Engineer: The target is a bacterial DUF433 domain-containing protein: MTQAAIKTLHPHIDARADYCGGHPIITGTKFPVHSVVNYVLRQGLSPEELVKEFSHLTLAQVYDALSYYYDHKEEIDRELDESTEDKLRAAKHI

The starting binder is a nanobody: DVQLVESGGGLVQPGGSLRLSCAASGFILRVFDMGWFRQAPGKEREFIGAIDGEFGIPYYADSEQGRFTISRDNSKNTLYLQMNSLRPEDTAVYYCAKEEGGFGDIRKVESYGYWGQGTLVTVSS

In silico complex, binder last:
Amino acid sequence: MTQAAIKTLHPHIDARADYCGGHPIITGTKFPVHSVVNYVLRQGLSPEELVKEFSHLTLAQVYDALSYYYDHKEEIDRELDESTEDKLRAAKHI
Amino acid sequence: DVQLVESGGGLVQPGGSLRLSCAASGFILRVFDMGWFRQAPGKEREFIGAIDGEFGIPYYADSEQGRFTISRDNSKNTLYLQMNSLRPEDTAVYYCAKEEGGFGDIRKVESYGYWGQGTLVTVSS
């Protein structure tokens, strides 16, 4: 059975559970939505600064990822918390 | 263009402290994984520590934990290495490095594509 990606609200986000590890990403990239959220909303980079540093991204993709975040806030916040905990464990090599 | 310029090296007595700086230009420093390495004469570059760009979490070589501290000042686009309790064995050229590609092990030399010129630290009585 062919599953079509139906993206009615977030055309630049791929959030399929069986694709790219199940985390929402920017379509055609490995860039997670939670990373956009972390850079822009938590670290304070502008979307323009983010695409300058990651030139394979577009502003449309970045803004769509932010829109997706506000539609799925609890999911993405949980992903950020888990990623932070994983990095803290690796930094302590525990 | 990406440039990294280390400074703060010099001669220091055993037990002393130094703070090394790495001024970055051509990119926003806090976005990328940044590392500190050193190279003593006749040896390969040795990982000292790194700071994760996305979350700002520092990583240290097991042998150096407790003596060295990595930090950054985002307003100055600058990475720091605070070195305390220095020993003659710490004598080396110290390098800062910027990741390339974002997919490598933060502890590995191969994960870094851009390097500074180095700053010499000599620990001698």

How does it sit on the target?

Analyst: In CDR1, Ile28, Val31 and Phe32 gather around target Glu53. In CDR2, Glu54 reaches target Ser35, Asn38, Tyr39 and Gln43, while Asp52, Phe55, Ile57 and Tyr59 line the helix carrying target Lys87. CDR3 rests Phe103 against target Lys30. Numbering runs sequentially along each chain and follows no antibody scheme. All structures and effects on binding here come from computation rather than experiment.

Engineer: The first round is E54D. Binder Glu54 hydrogen-bonds to target Ser35 and lies against Tyr39. What does a shorter acid do?

Analyst: Predicted affinity falls, so the start remains the baseline. No reliable pose emerges, but aspartate may lack the reach this site needs.

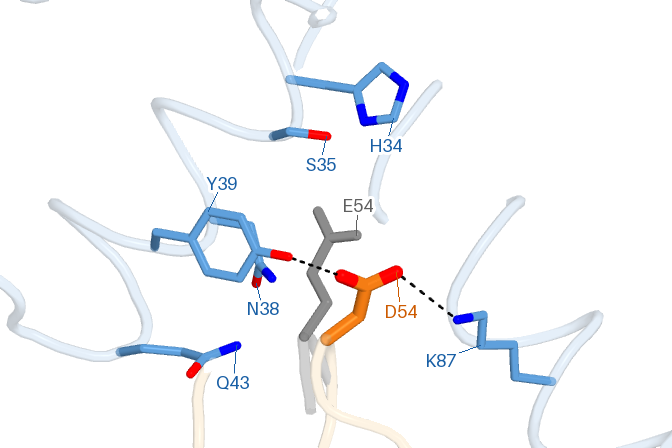
E54D near target Ser35, Asn38 and Tyr39, with the old side chain gray, the new one orange and target residues blue. Each close-up shows one of several predicted models, with close polar atoms joined by dashes; the description keeps to bonds found in a majority of the models.

Engineer: And R30S? Binder Arg30 leans on target Leu45 and hydrogen-bonds to the backbone of Gln43.

Analyst: It scores above the start and becomes the baseline. Ser30 bonds to target Gln43 through both side chain and backbone, although binder Tyr59 loses its bond to the target Lys87 backbone. A small polar residue may fit this edge more easily than arginine.

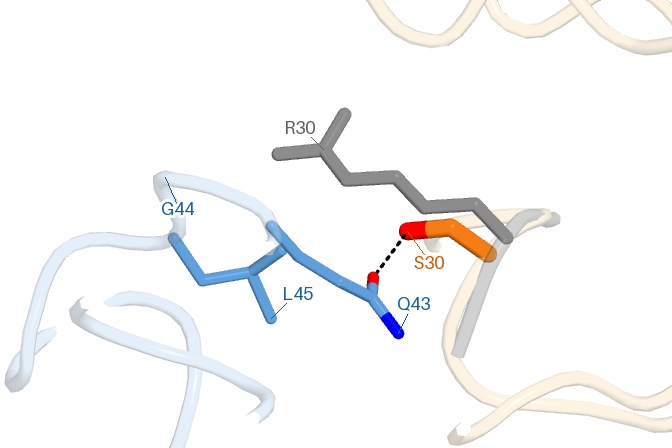
R30S beside target Gln43, Gly44 and Leu45.

Engineer: Next is S30H+V31H+P58L. Ser30 bonds to target Gln43, Val31 nestles among target Tyr39, Glu53 and Phe54, and Pro58 grazes target Ala91.

Analyst: This is expected to be a much weaker binder, and the baseline stays. Its placement is uncertain. Histidine could be too bulky and polar for the valine's niche, but the three changes cannot be separated.

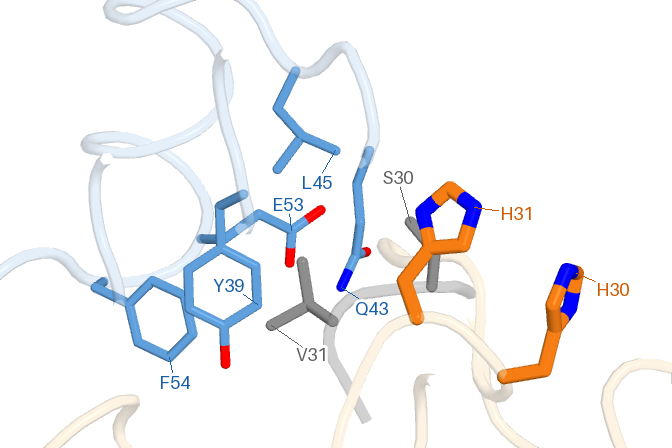
V31H and S30H with target Tyr39, Gln43, Glu53 and Phe54.

Engineer: What about F32H? Binder Phe32 rests against target Glu53.

Analyst: Predicted affinity rises sharply, and the change is kept. His32 hydrogen-bonds to target Glu53 while touching both it and Phe54. A ring that donates a hydrogen bond probably suits a carboxylate better than a nonpolar ring does. Elsewhere, binder Glu54 gains a bond to target Asn38 and a salt bridge to Lys87, and binder Tyr59 recovers its lost bond. Binder Ile28 leaves target Glu49, and binder Ser30 releases target Gln43, so those contacts appear dispensable.

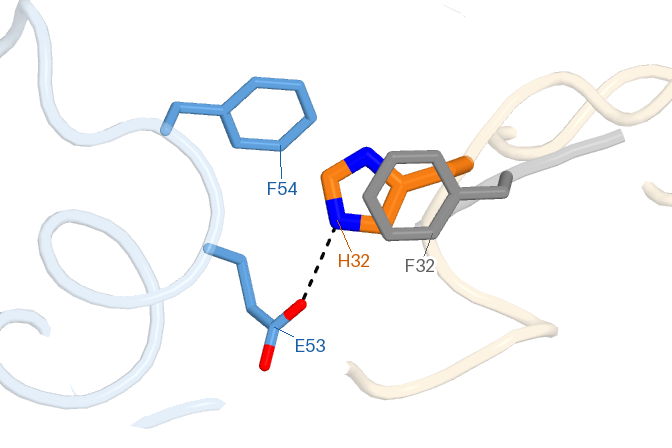
F32H next to target Glu53 and Phe54.

Engineer: Then H32L puts leucine in place of that histidine, against target Glu53 and Phe54.

Analyst: It scores far below the baseline and has no dependable pose, so His32 stays. Leucine offers neither a flat ring nor a side-chain hydrogen bond. Phenylalanine has the ring and histidine has both, which may explain the preference.

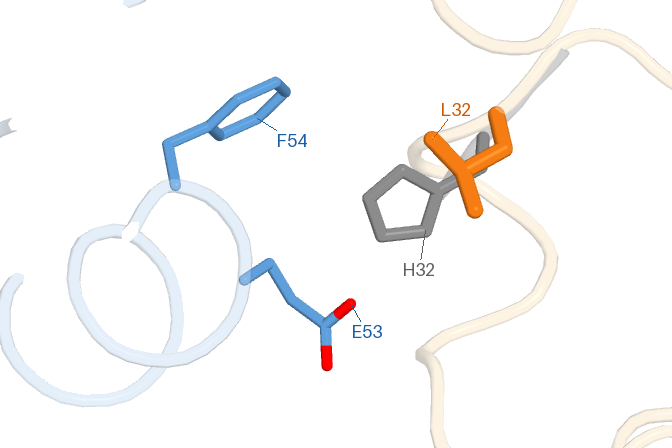
H32L next to target Glu53 and Phe54.

Engineer: How does F103R fare? In the baseline, binder Phe103 covers target Lys30, Phe31, Pro32 and Ser35.

Analyst: Predicted affinity falls, and Phe103 is retained. Arginine leaves that patch for target Phe54, and binder Glu54 loses its salt bridge. A nonpolar ring probably suits the target's phenylalanine and proline better than a positive side chain, especially with a lysine nearby.

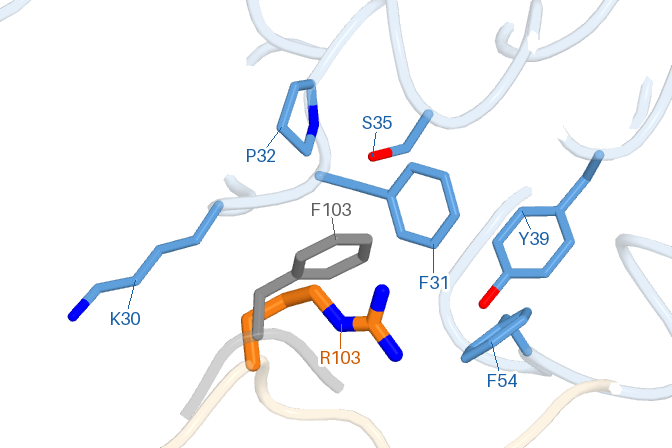
F103R with target Lys30, Phe31, Pro32, Ser35 and Phe54.

Engineer: Now I28L+D52E+G101P. Ile28 contacts target Glu53, Asp52 forms a salt bridge with target Lys87, and Gly101 skims target Phe54 and His56.

Analyst: The combination scores far below the baseline and is dropped. Leu28 adds contact with target Leu45, Glu52 keeps the salt bridge, and Pro101 finds no steady partner. However, binder Val31 loses its backbone bond to target Tyr39, and binder His32 no longer lies against target Glu53 and Phe54. That disturbance of CDR1 may be the cost, though this round cannot say which change causes it.

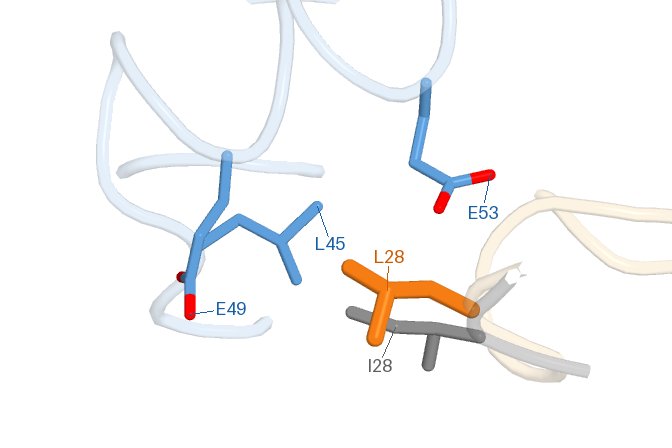
I28L, from the combined change, near target Leu45, Glu49 and Glu53.

Engineer: What does I28L do alone? Ile28 touches target Glu53 and bonds to it through its own backbone.

Analyst: Predicted affinity is about unchanged, so the baseline keeps Ile28. Leucine makes the same contacts, and a backbone bond is available to either isomer. This suggests the previous loss involved D52E, G101P or an interplay among the changes.

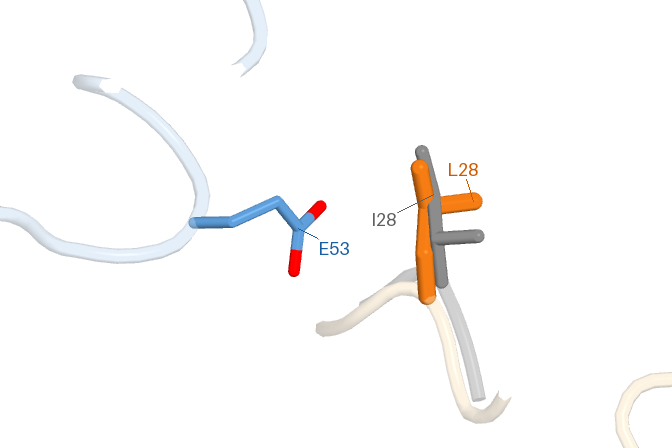
I28L beside target Glu53.

Engineer: And G53P, in CDR2? Binder Gly53 only brushes target Tyr39.

Analyst: Predicted affinity falls steeply, and glycine stays. Pro53 makes a backbone bond to target Gln43, and some contacts appear elsewhere. Yet binder Val31 again loses its bond to target Tyr39, and binder His32 loses its close fit. Proline restricts the backbone, so it may reshape CDR2 and shift how CDR1 sits.

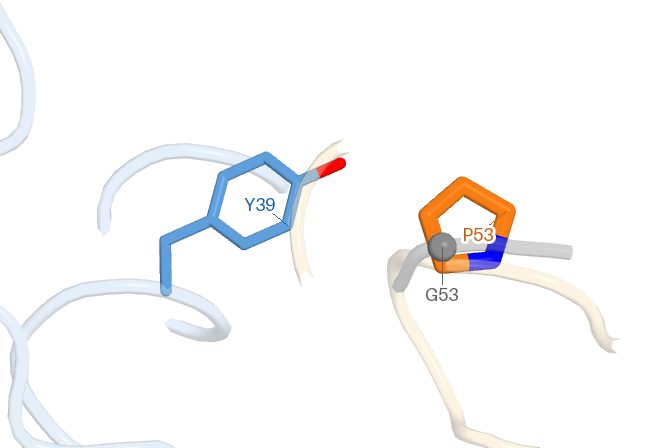
G53P beside target Tyr39.

Engineer: Next comes E54L. The side chain of binder Glu54 now bonds to target Ser35 and Asn38 and pairs with Lys87.

Analyst: A weaker binder is expected, so the change is set aside. Leucine still lies against target Ser35, Asn38 and Tyr39 and keeps the backbone bonds to Asn38 and Gln43. The side chain's polar contacts vanish, as does binder Asp52's salt bridge. Filling the space is apparently not enough at this polar site.

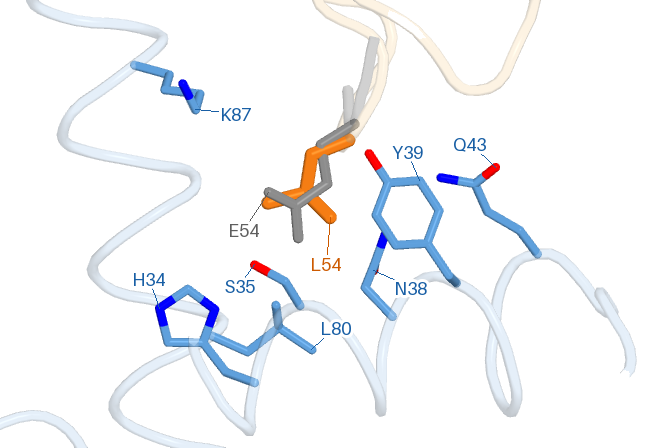
E54L among target Ser35, Asn38, Tyr39, Gln43 and Lys87.

Engineer: What of I28H+H32L+F55Y? Ile28 and His32 both bond to target Glu53, and Phe55 lies on target Leu80, Thr84 and Lys87.

Analyst: It scores far below the baseline, and nothing carries forward. There is no trustworthy pose to interpret. H32L was very costly alone and could account for this, leaving the other two changes unjudged.

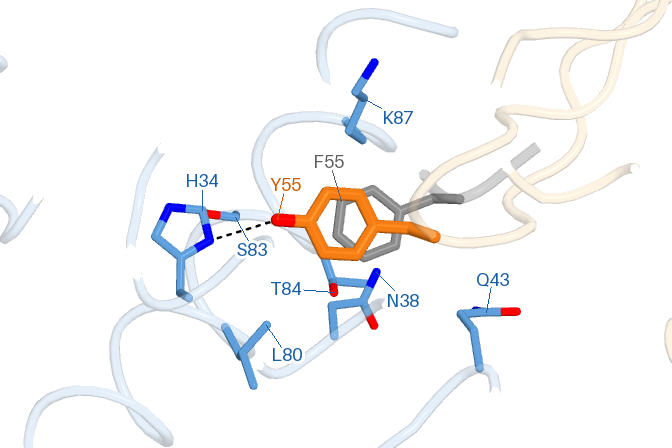
F55Y, from the combined change, near target Leu80, Thr84 and Lys87.

Engineer: Then F27N+D52T+F103W. Phe27 has a glancing contact with target Glu53, Asp52 pairs with target Lys87, and Phe103 covers the patch around target Pro32.

Analyst: Predicted affinity falls a long way, so the baseline holds. The binder cannot be placed with confidence. Losing the acid or enlarging the ring could each matter, but no change is isolated.

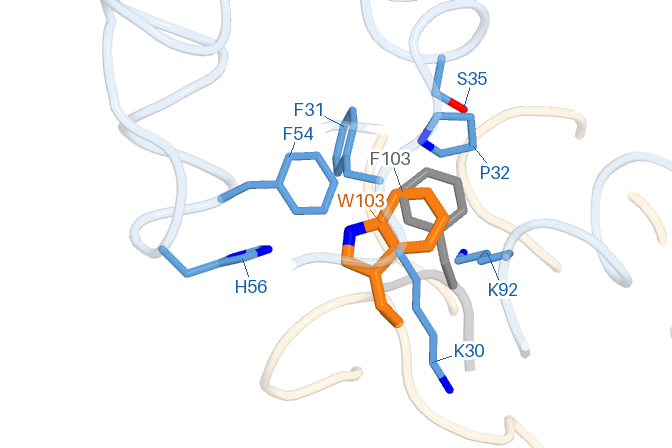
F103W, from the combined change, with target Lys30, Phe31, Pro32 and Ser35.

Engineer: F103Y adds a hydroxyl to the ring that sits on target Lys30, Phe31, Pro32 and Ser35. What follows?

Analyst: It scores below the baseline, and Phe103 stays. Tyrosine keeps target Lys30 and gains a hydrogen bond to His56, but leaves the rest of the patch. Binder Glu54 also loses its salt bridge. The new bond seemingly fails to repay the lost packing.

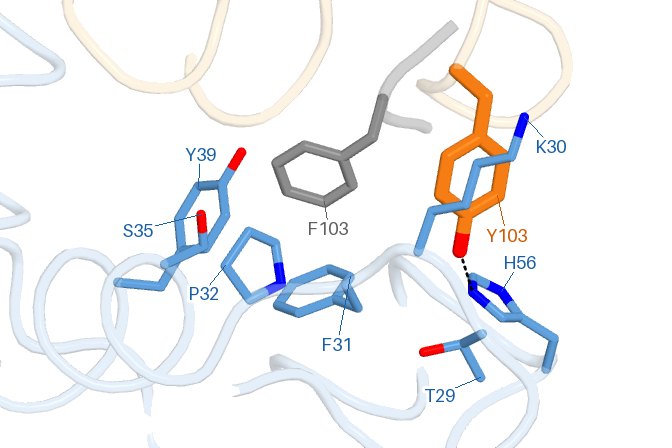
F103Y with target Lys30, Phe31, Pro32 and His56.

Engineer: How about E54Q? It removes the charge from the residue that bonds to target Ser35 and Asn38 and pairs with Lys87.

Analyst: It scores about level with the baseline, which retains Glu54. Glutamine keeps the bond to target Ser35, the contact with Tyr39 and the backbone bonds, without the salt bridge. Taken with aspartate and leucine, this suggests that length and a polar tip matter more than charge.

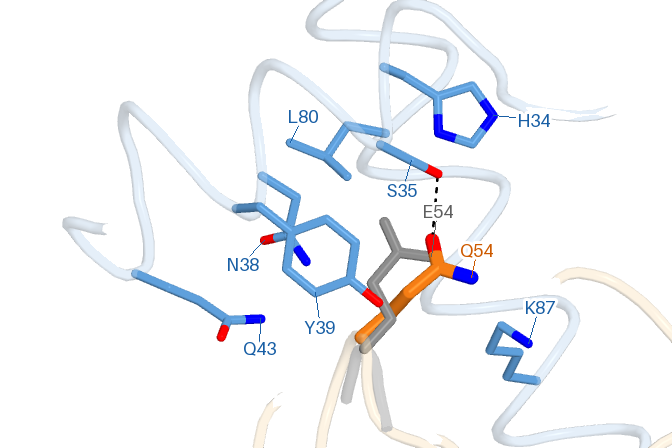
E54Q among target Ser35, Asn38, Tyr39, Gln43 and Lys87.

Engineer: Now I28L+F55L+G102P. Ile28 contacts target Glu53, Phe55 lies on target Leu80, Thr84 and Lys87, and Gly102 hardly reaches target Lys30.

Analyst: This is expected to be a stronger binder, and all three changes enter the baseline. Pro102 settles against target Phe31, Phe54 and His56. Leu55 keeps target Thr84 and Lys87, and Leu28 acts as isoleucine did, while binder Glu54 gives up some contact with target Ser35 and Asn38. Proline's fit against aromatic rings is a plausible source of the gain, but it cannot be separated from the accompanying changes.

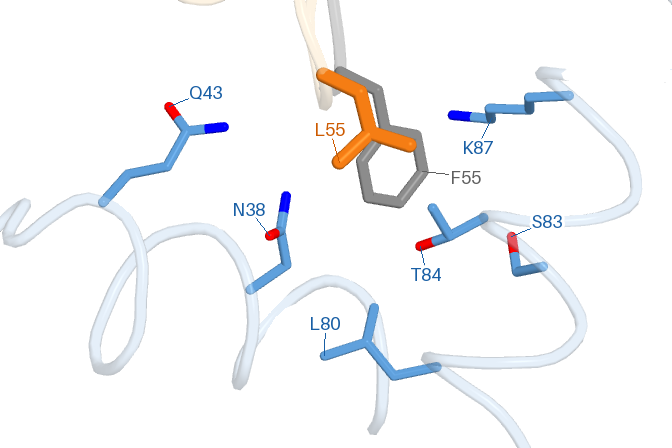
F55L, from the combined change, near target Leu80, Thr84 and Lys87.

Engineer: L28I restores isoleucine where Leu28 meets target Glu53. Does that matter?

Analyst: Predicted affinity holds roughly steady, and Leu28 remains. The contacts are the same, so the preceding gain probably comes from F55L, G102P or both.

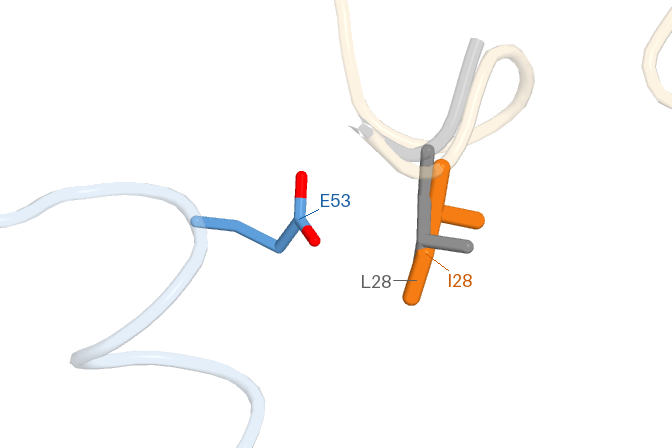
L28I beside target Glu53.

Engineer: What happens with E54D+P58L+G104T? Binder Glu54 bonds to target Ser35 and pairs with Lys87, Pro58 grazes target Ala91, and Gly104 has no lasting target contact.

Analyst: It scores far below the baseline and is discarded. Asp54 bonds to target Ser35 and Asn38 without the salt bridge, while Leu58 and Thr104 add no contacts. Binder Tyr59 loses its bond to target Lys87, and binder Pro102 leaves target Phe31, although new contacts form at target Ile94. E54D was unfavorable alone earlier and may contribute, but the other changes could also distort their loops.

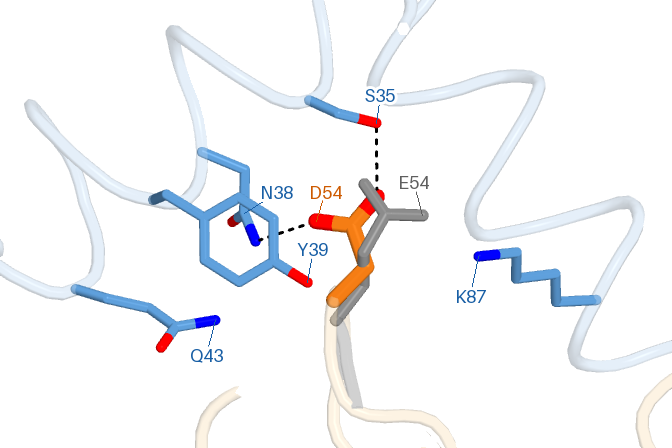
E54D, from the combined change, with target Ser35, Asn38, Tyr39 and Lys87.

Engineer: And D52Y? Binder Asp52 has its salt bridge to target Lys87.

Analyst: A much weaker binder is predicted, so Asp52 stays. Tyrosine touches the lysine but cannot pair with its charge. Binder Tyr59 loses its bond to target Lys87 and its contact with Ala91, and binder Arg107 loses a bond to the target Ala90 backbone. Lost charge and added bulk probably both loosen the fit along this helix.

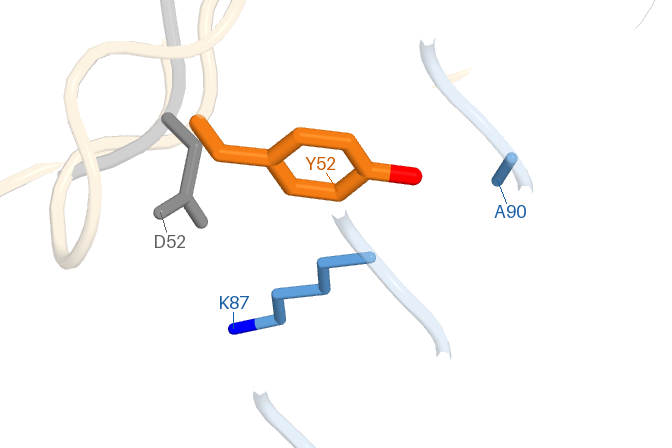
D52Y near target Lys87 and Ala90.

Engineer: Which design is best overall?

Analyst: The one carrying I28L+R30S+F32H+F55L+G102P, which scores far above the start and has a confidently predicted interface: DVQLVESGGGLVQPGGSLRLSCAASGFLLSVHDMGWFRQAPGKEREFIGAIDGELGIPYYADSEQGRFTISRDNSKNTLYLQMNSLRPEDTAVYYCAKEEGPFGDIRKVESYGYWGQGTLVTVSS

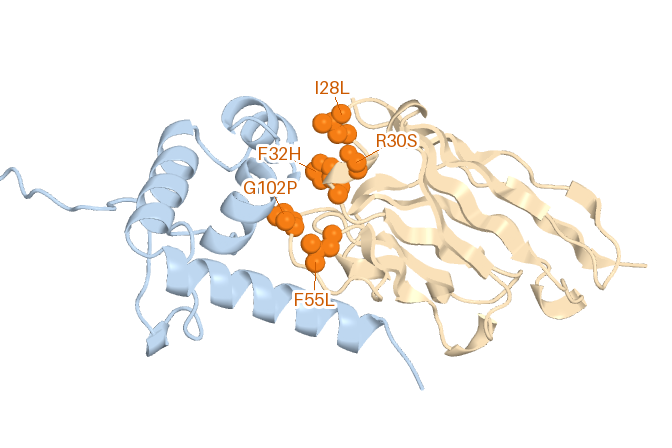
The final complex, with the target pale blue, the binder pale orange and side chains that differ from the start as orange spheres.

Engineer: So what does this target want from a binder?

Analyst: In CDR1, the predictions favor histidine at 32, a ring that can hydrogen-bond to target Glu53, and serine over arginine at 30. Binder Val31 fills the niche by target Tyr39, while position 28 takes leucine or isoleucine equally.

In CDR2, they favor a small acid at 52 facing target Lys87, glycine at 53, and glutamate or glutamine at 54 to reach target Ser35. Binder Leu55, Ile57 and Tyr59 supply largely nonpolar surface along the target helix from Thr84 to Ala91.

In CDR3, they favor phenylalanine at 103 on the patch around target Pro32, and proline at 102 against the target's aromatic rings, though that proline is supported only alongside Leu55.

They disfavor leucine at 32, tyrosine at 52, proline at 53, a shorter or nonpolar side chain at 54, and arginine or tyrosine at 103. Avoid trading the seating of binder Val31, His32 or Phe103 for new contacts elsewhere, since designs that do so are expected to bind more weakly.